# Nanobody swaps against immunity protein Imm1

The target is immunity protein Imm1 from Actinokineospora.

Target sequence: MTLLAHYSPDDADGVVLATERDVDAFIERLHRDSLRYRARLLAQLYVEDDDSDTAPEIGLGIDHHQALLSYSGHGFDGIWVSTDGNGRPADEHELTFDFMGNLTEFPAHALLPLDRIRIALYDLLATNGQRPTTLDWAPLA

Starting nanobody, numbered sequentially along the chain: QVQLVESGGGLVQAGGSLRLSCAASGSSRRIIRMGWYRQAPGKQRELVAAILGRGFINYADSVKGRFTLSRDNAKNTVYLQMNSLKPEDTAVYYCNVLVGSEYWGQGTQVTVSS

Predicted structure:
């Protein structure tokens, strides 16, 4: 199955992610553009051909060599984000990620090493949009 | 082609409330972002509130706590509840929908009298 990724108006129809190589190329592109524009970027990923009311919506945020995932749909209430564990630092609040001018805030503790997020995206692709079990998740709100 | 139907604008006294509605139809593709922008005479169009996907809502600082954006996913409709309106909220409010391309409504006038 395939994912459809959006983050730039240059790809109005989205970028098709069918293989792990496609995931790797997309991450590299997102990372390079994030550095070029000096901005934390957010991409929105969907399962191609799933337009149901419960279809998952996945956010991929990137900040240097760290990344986060958000997940909603597929039987989960609300929005969930990746986490490094059960607690959050009291003095670390939210970081802003940019999706085509839409500024979205995520807790900084949602950021994980990029390689962990890469593996989670492989799992997401292989399971056709099931929430990856290779990460811990916390409710966003 | 996406069709946008806006409603709910008008004239209201300061401190009053209005509710804007925007229904999107005609797209077989997934709607990625829905929201409202506004433009006062002689100024650039600015974000008021937008919802990304099903849950990420971004508000302009000037409207936080006074405006509430909500979405009816079944109807592809967003609502902007505007409370505690101020004269500086006077503008044409435009519905904006992102599907791959952006689509804009015709705009609805909101006028807040002092």
């Amino acid at each position: 199955m395939t994912l459809l990724a959006h983050y730039s108006p240059d790809d109005a129809d989205g970028v098709v992610l069918a293989t792990e190589r496609d995931v790797d190329a997309f991450i590299e592109r997102l990372h390079r553009d994030s550095l070029r524009y000096r901005a934390r970027l957010l991409a929105q990923l969907y399962v191609e051909d799933d337009d149901s009311d419960t279809a998952p919506e996945i956010g991929l945020g990137i900040d240097h060599h760290q990344a986060l995932l958000s997940y909603s749909g597929h039987g989960f209430d609300g929005i969930w984000v990746s986490t490094d564990g059960n607690g959050r630092p009291a003095d670390e609040h939210e970081l802003t990620f940019d999706f085509m001018g839409n500024l979205t805030e995520f807790p900084a503790h949602a950021l994980l090493p990029l390689d962990r997020i890469r593996i989670a995206l492989y799992d997401l692709l292989a399971t056709n949009g099931q929430r990856p079990t290779t990460l811990d998740w916390a409710p966003l709100a | 082609q996406v069709q946008l139907v806006e409603s709910g604008g008008g004239l209201v006294q300061a401190g009053g409330s209005l509710r804007l509605s925007c229904a999107a139809s005609g797209s077989s593709r997934r709607i990625i972002r829905m929201g409202w922008y506004r433009q006062a005479p002689g100024k650039q169009r600015e974000l008021v509130a937008a919802i990304l996907g099903r849950g990420f809502i971004n508000y302009a600082d000037s409207v936080k706590g006074r405006f509430t954006l909500s979405r009816d996913n079944a109807k592809n409709t967003v609502y902007l509840q505007m409370n505690s309106l101020k004269p500086e909220d006077t503008a044409v409010y435009y519905c904006n929908v992102l599907v791959g391309s952006e689509y804009w409504g015709q705009g609805t006038q909101v006028t807040v009298s002092s």

All structures and outcomes here are computed predictions, and none has been checked by experiment.

## Arg30→Trp

Binding after Arg30→Trp is predicted to be much weaker. In the starting design, this CDR1 arginine packs against the target's Tyr46 and hydrogen-bonds to the backbone of Val47 and Asp50. The variant yields no reliable pose, but rigid tryptophan probably cannot reproduce arginine's flexible stem and polar tip. The starting nanobody remains the working design.

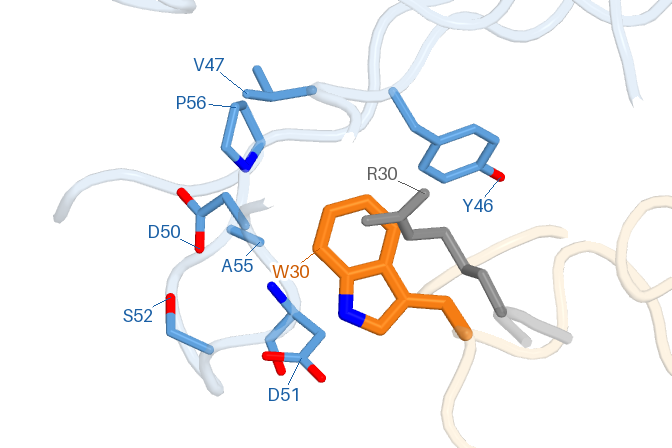
Arg30→Trp near Tyr46, Val47 and Asp50, with the old side chain gray, the new one orange and target residues blue. The close-ups each come from a single predicted structure, whose polar contacts are dashed; a bond that most other predictions lack is treated as absent in the text.

## Ile32→Leu

The Ile32→Leu variant brings a predicted affinity gain. In CDR1, isoleucine rests against the target's His6, Tyr46 and Phe99, while leucine keeps only His6 and Tyr46. The contacts alone do not explain the gain, though leucine branches farther from the backbone and may fit these rings more comfortably. This becomes the working design.

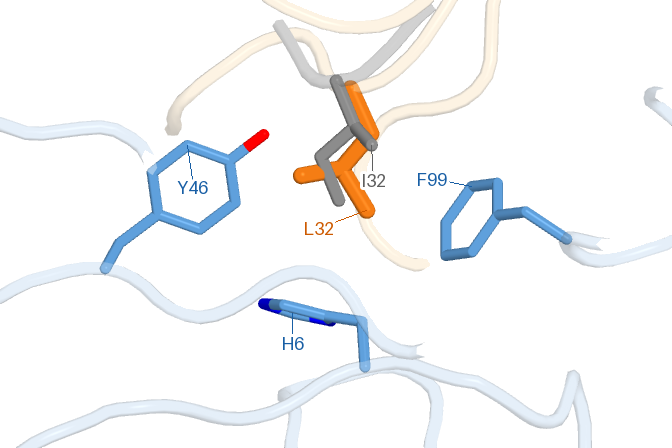
Ile32→Leu beside the target's His6, Tyr46 and Phe99.

## Arg29→Asn and Gly53→Arg

The way I see it, Arg29→Asn with Gly53→Arg is a large predicted loss for binding. Arg29 in CDR1 forms a salt bridge with the target's Asp13, which neutral asparagine cannot do. Gly53 in CDR2 just grazes the target's Tyr46 and Glu57, where arginine may lack room. No dependable pose emerges, and either swap could be responsible. Both are dropped.

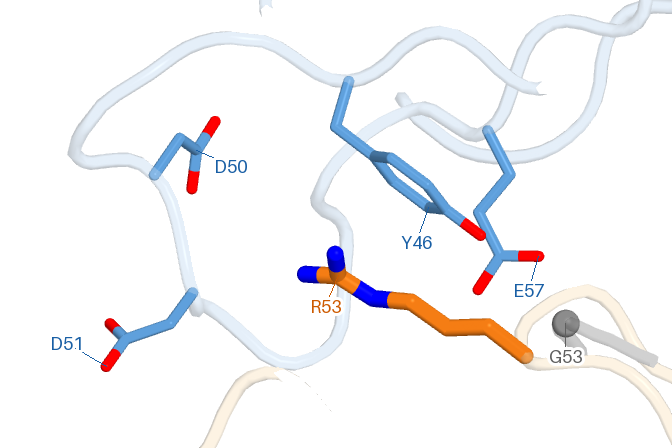
Gly53→Arg near the target's Tyr46 and Glu57, with the variant laid onto the earlier design's pose.

## Leu32→Val and Arg33→Phe

Binding after Leu32→Val and Arg33→Phe is expected to be far weaker. Valine shortens the side chain that meets the target's His6 and Tyr46. Phenylalanine removes the CDR1 arginine's ability to hydrogen-bond to the target's Asn102 and Met100 backbone. The complex cannot be modelled with confidence, and the two effects cannot be separated. The working design stays as it is.

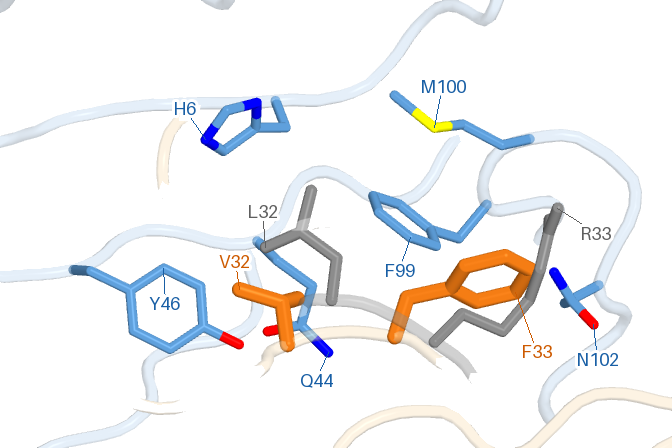
Leu32→Val and Arg33→Phe near the target's His6, Tyr46, Met100 and Asn102.

## Gly53→Asn

The Gly53→Asn variant shows a predicted affinity loss. Where glycine only brushes the target, asparagine packs on the target's Glu57 and hydrogen-bonds to it through the backbone. However, the binder's neighbouring Arg54 loses its salt bridge to that same glutamate. A side chain here seems to disturb the local fit, so Gly53 stays.

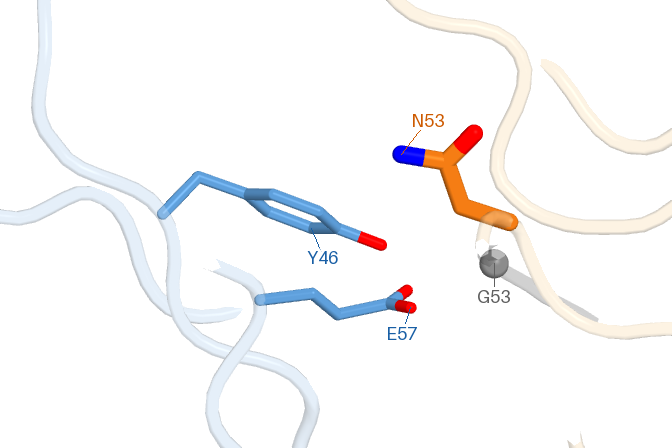
Gly53→Asn beside the target's Tyr46 and Glu57.

## Arg54→Met

I read Arg54→Met as a loss for predicted binding. This CDR2 arginine packs on the target's Glu57, forms a salt bridge with it and hydrogen-bonds to the Ala55 backbone. Methionine keeps a backbone hydrogen bond to Glu57 but packs on the target's Leu42, Gln44 and Ile58.

The binder's residues 32, 53 and 54 gain backbone hydrogen bonds to Gln44, while its Leu52 stops packing there. These new contacts apparently do not repay the loss of a positive charge beside an acidic surface. Arg54 is retained.

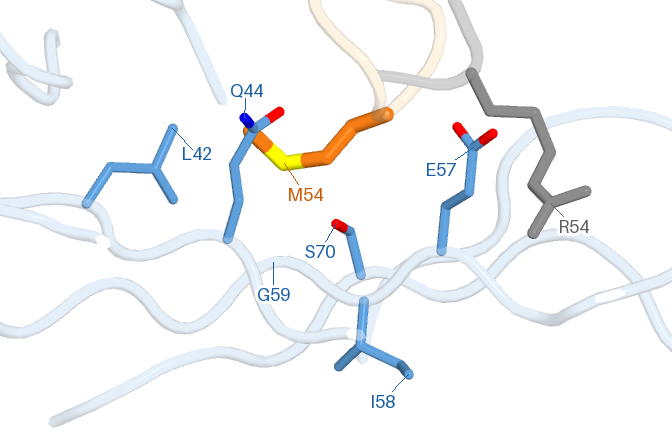
Arg54→Met near the target's Leu42, Gln44, Glu57 and Ile58, with the old binder laid onto the new pose.

## Leu32→Arg and Arg54→Phe

With Leu32→Arg and Arg54→Phe, modelled binding is much weaker. The first swap puts a charge where leucine packs on the target's His6 and Tyr46, and the second removes the charge that pairs with its Glu57. Either could be costly, and there is no trustworthy pose to examine. Neither is kept.

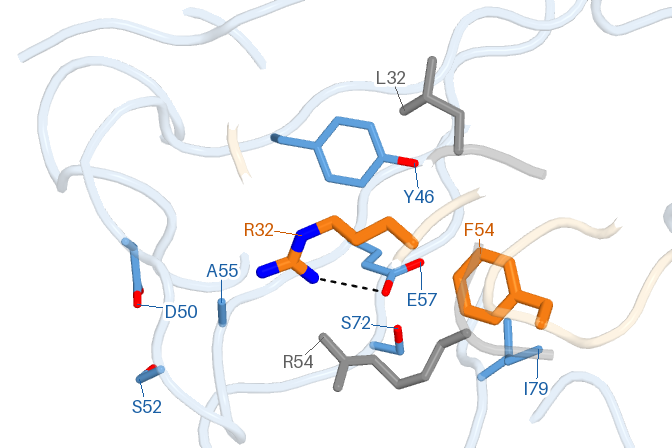
Arg54→Phe and Leu32→Arg, with target residues including Tyr46, Ala55 and Glu57.

## Arg54→Tyr and Ser101→Arg

The variant carrying Arg54→Tyr and Ser101→Arg gives a large predicted affinity loss. Tyrosine can donate a hydrogen bond but cannot replace the salt bridge to the target's Glu57. Ser101 in CDR3 has no stable target contact to lose. The pose is unresolved, and although the earlier methionine result casts suspicion on position 54, the new arginine could also contribute. Both swaps are discarded.

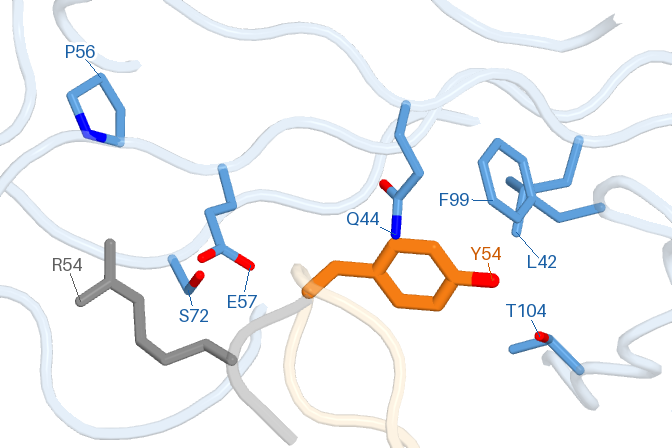
Arg54→Tyr near the target's Gln44, Glu57 and Ser72, with the variant laid onto the earlier design's pose.

## Gly55→Tyr

As I see it, Gly55→Tyr is a predicted gain for binding. Glycine at this CDR2 position makes no lasting contact. Tyrosine packs on the target's Glu57, Ser72 and Gly73, and hydrogen-bonds to the backbone of Asp53 and Ala55.

Nearby, the binder's Arg54 trades its hydrogen bond to the Ala55 backbone for one to the Asp51 backbone. The binder's Asn58 gains a hydrogen bond to Asn102, and its Leu52 leaves Gln44. The ring probably helps by covering unused target surface. Tyr55 joins Leu32 in the working design.

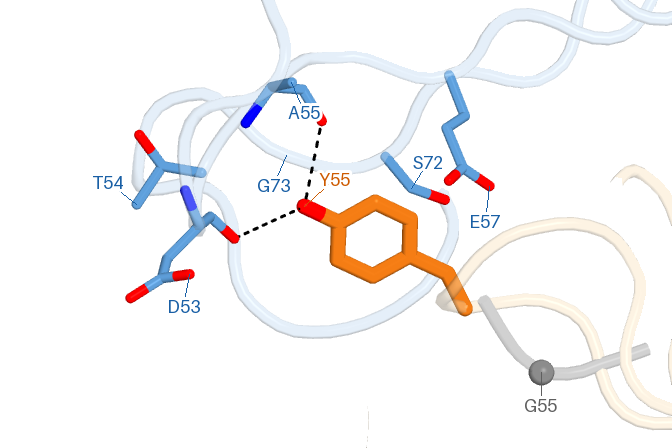
Gly55→Tyr near the target's Asp53, Ala55, Glu57, Ser72 and Gly73.

## Tyr55→Phe

Binding after Tyr55→Phe is predicted to be about the same. Without the hydroxyl, the hydrogen bonds to the target's Asp53 and Ala55 disappear, but the ring still packs on Glu57, Ser72 and Gly73 and adds Ile79. The binder's Arg54 returns from Asp51 to Ala55, and its Asn58 loses the bond to Asn102. This comparison suggests that the ring matters more than the hydroxyl. The working design keeps tyrosine.

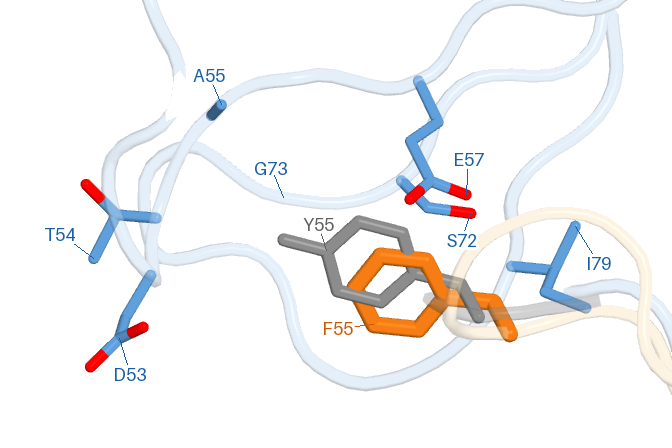
Tyr55→Phe near the target's Glu57, Ser72, Gly73 and Ile79.

## Phe56→Leu and Gly100→Arg

Together, Phe56→Leu and Gly100→Arg produce a predicted affinity gain. In CDR2, phenylalanine packs on the target's Ile79, Thr104, Phe106 and Leu140, while the smaller leucine keeps Ile79 and Phe106. In CDR3, glycine scarcely reaches the target's Ala12, whereas arginine packs on Ala12 and Asp13 and forms a salt bridge with Asp13.

The binder's Tyr55 now packs on Ile79 but loses its hydrogen bonds to the target backbone, and Arg54 loses its bond to Asp51. In the framework, Lys64 gains a salt bridge to the target's Glu105, although Asp61 also brings a like charge close to it. The added charge pairs are a plausible source of the gain, but neither swap can be credited alone. Both enter the working design.

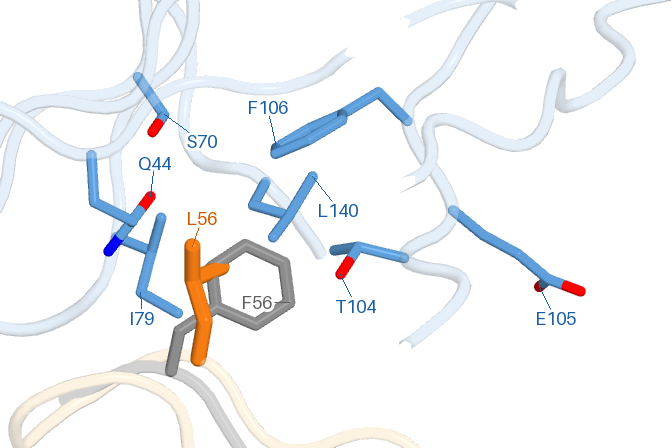
Phe56→Leu near the target's Ile79, Thr104, Phe106 and Leu140.

## Tyr55→Glu

To my eye, Tyr55→Glu is a large loss for computed binding. Tyrosine covers the target's Glu57, Ser72, Gly73 and Ile79, but glutamate holds only Ile79. The binder's Leu32 picks up Phe99 and its Asn58 bonds to the Leu103 backbone, evidently without compensating. The likely costs are the missing ring and a negative charge near the target's Glu57. Tyr55 stays.

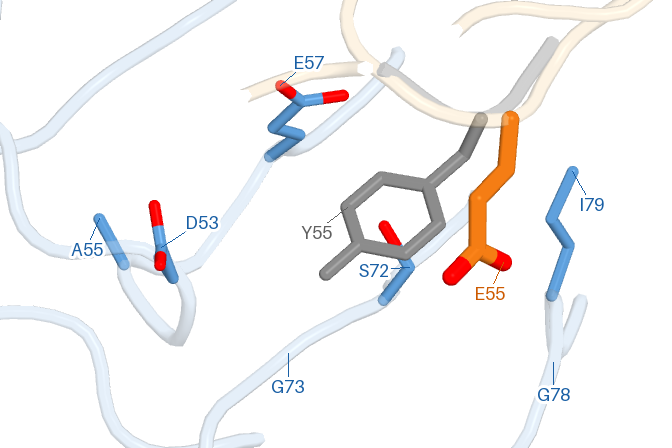
Tyr55→Glu near the target's Glu57, Ser72, Gly73 and Ile79.

## Arg30→Glu

Binding after Arg30→Glu is expected to be much weaker. In the working design, arginine packs on the target's Tyr46, whereas glutamate holds no steady contact. The binder also loses Arg29's salt bridge to Asp13 and Arg100's packing on Ala12. Repulsion from the target's nearby Glu48 and Asp50 may be unsettling this side of the interface. Arg30 is kept.

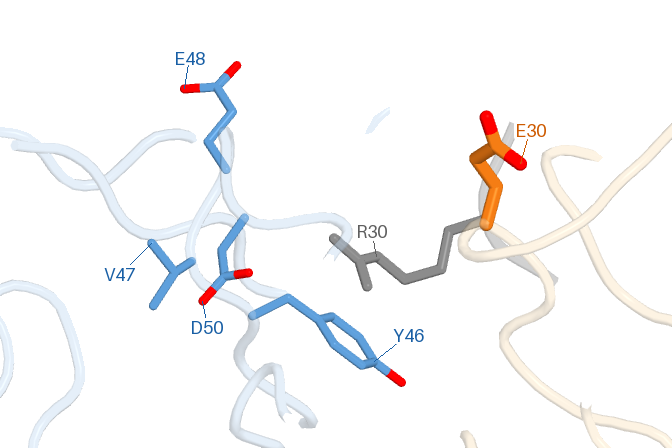
Arg30→Glu near the target's Tyr46, Glu48 and Asp50.

## Gly53→Lys

The Gly53→Lys variant carries a large predicted affinity loss. Lysine might seem a natural partner for the target's Glu57, yet glycine's light contact with Tyr46 and Glu57 gives way to no credible pose. Taken with the asparagine result, this suggests that the position needs glycine's small size or backbone freedom. The working design is unchanged.

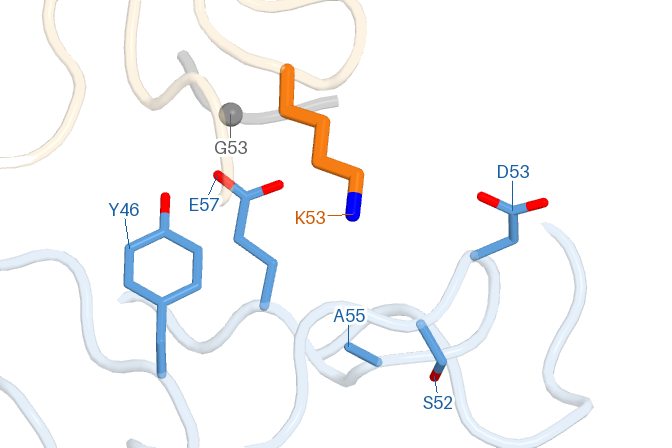
Gly53→Lys near the target's Tyr46, Asp53 and Glu57.

## Leu32→Ile

The way I see it, Leu32→Ile is a large predicted loss for binding. Restoring isoleucine keeps contact with the target's His6 but exchanges Tyr46 for Phe99. CDR2 contacts shift too: Tyr55 leaves the target's Glu57 and Gly73 for Gly78, and Arg54 gains hydrogen bonds to Ser72. The framework's Asp61 is no longer close to Glu105.

Leucine has now outperformed its isomer in two backgrounds, which suggests that branching at this position affects how the wider interface seats. Leu32 stays.

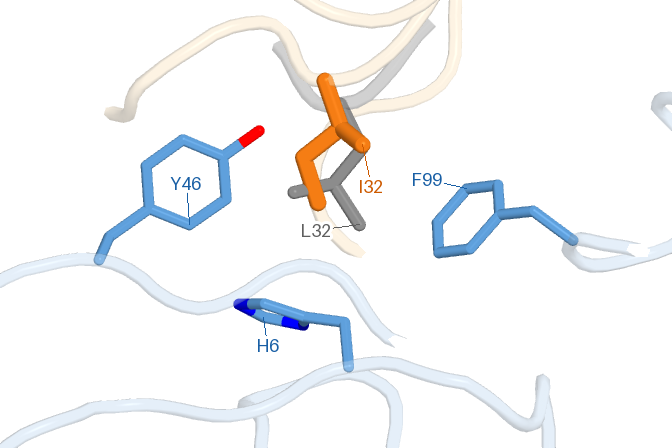
Leu32→Ile beside the target's His6, Tyr46 and Phe99.

## Arg30→Val and Leu56→Trp

Binding after Arg30→Val and Leu56→Trp is predicted to be far weaker. Valine lacks the reach and charge of the arginine lying on the target's Tyr46, and tryptophan may crowd the space leucine occupies beside Ile79 and Phe106. No convincing pose is found, and the share of each swap is unknown. Both are set aside.

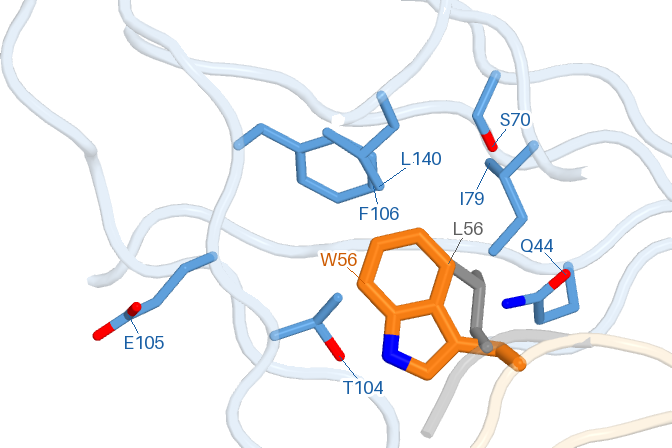
Leu56→Trp near the target's Ile79, Thr104, Phe106 and Leu140.

## What Imm1 wants from a binder

The best design overall carries Ile32→Leu, Gly55→Tyr, Phe56→Leu and Gly100→Arg. It has a confidently modelled interface and is predicted to bind far better than the starting nanobody.

Final sequence: QVQLVESGGGLVQAGGSLRLSCAASGSSRRILRMGWYRQAPGKQRELVAAILGRYLINYADSVKGRFTLSRDNAKNTVYLQMNSLKPEDTAVYYCNVLVRSEYWGQGTQVTVSS

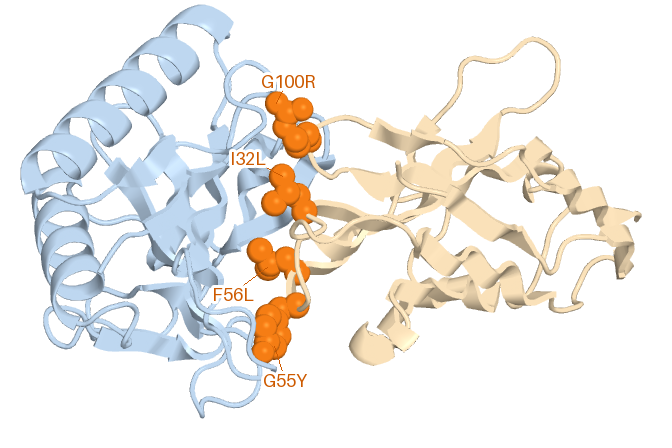
The whole final complex, with the target pale blue, the binder pale orange and side chains that differ from the start as orange spheres.

The predictions favor positive side chains facing this acidic target. The binder's Arg30 lies on Tyr46, and its Arg54 packs on Asp53 and Glu57 and hydrogen-bonds to the target's loop backbone. The binder's Arg29 and Arg100 pair with Asp13, Arg33 bonds to Met100 and Asn102, and Lys64 pairs with Glu105, though none of these four is tested alone.

They also favor well-matched packing: leucine at binder position 32 against His6 and Tyr46, and tyrosine or phenylalanine at 55 over Glu57, Ser72, Gly73 and Ile79. Leucine at 56 is compatible with the target's Ile79 and Phe106, while the binder's unvaried Leu52 and Leu98 rest on Phe99 and Met100, respectively.

The predictions argue against glutamate at binder positions 30 or 55, tryptophan at 30, isoleucine at 32 and replacing Arg54 with a neutral residue. At 53 they favor keeping glycine, since even a positive side chain fares poorly there.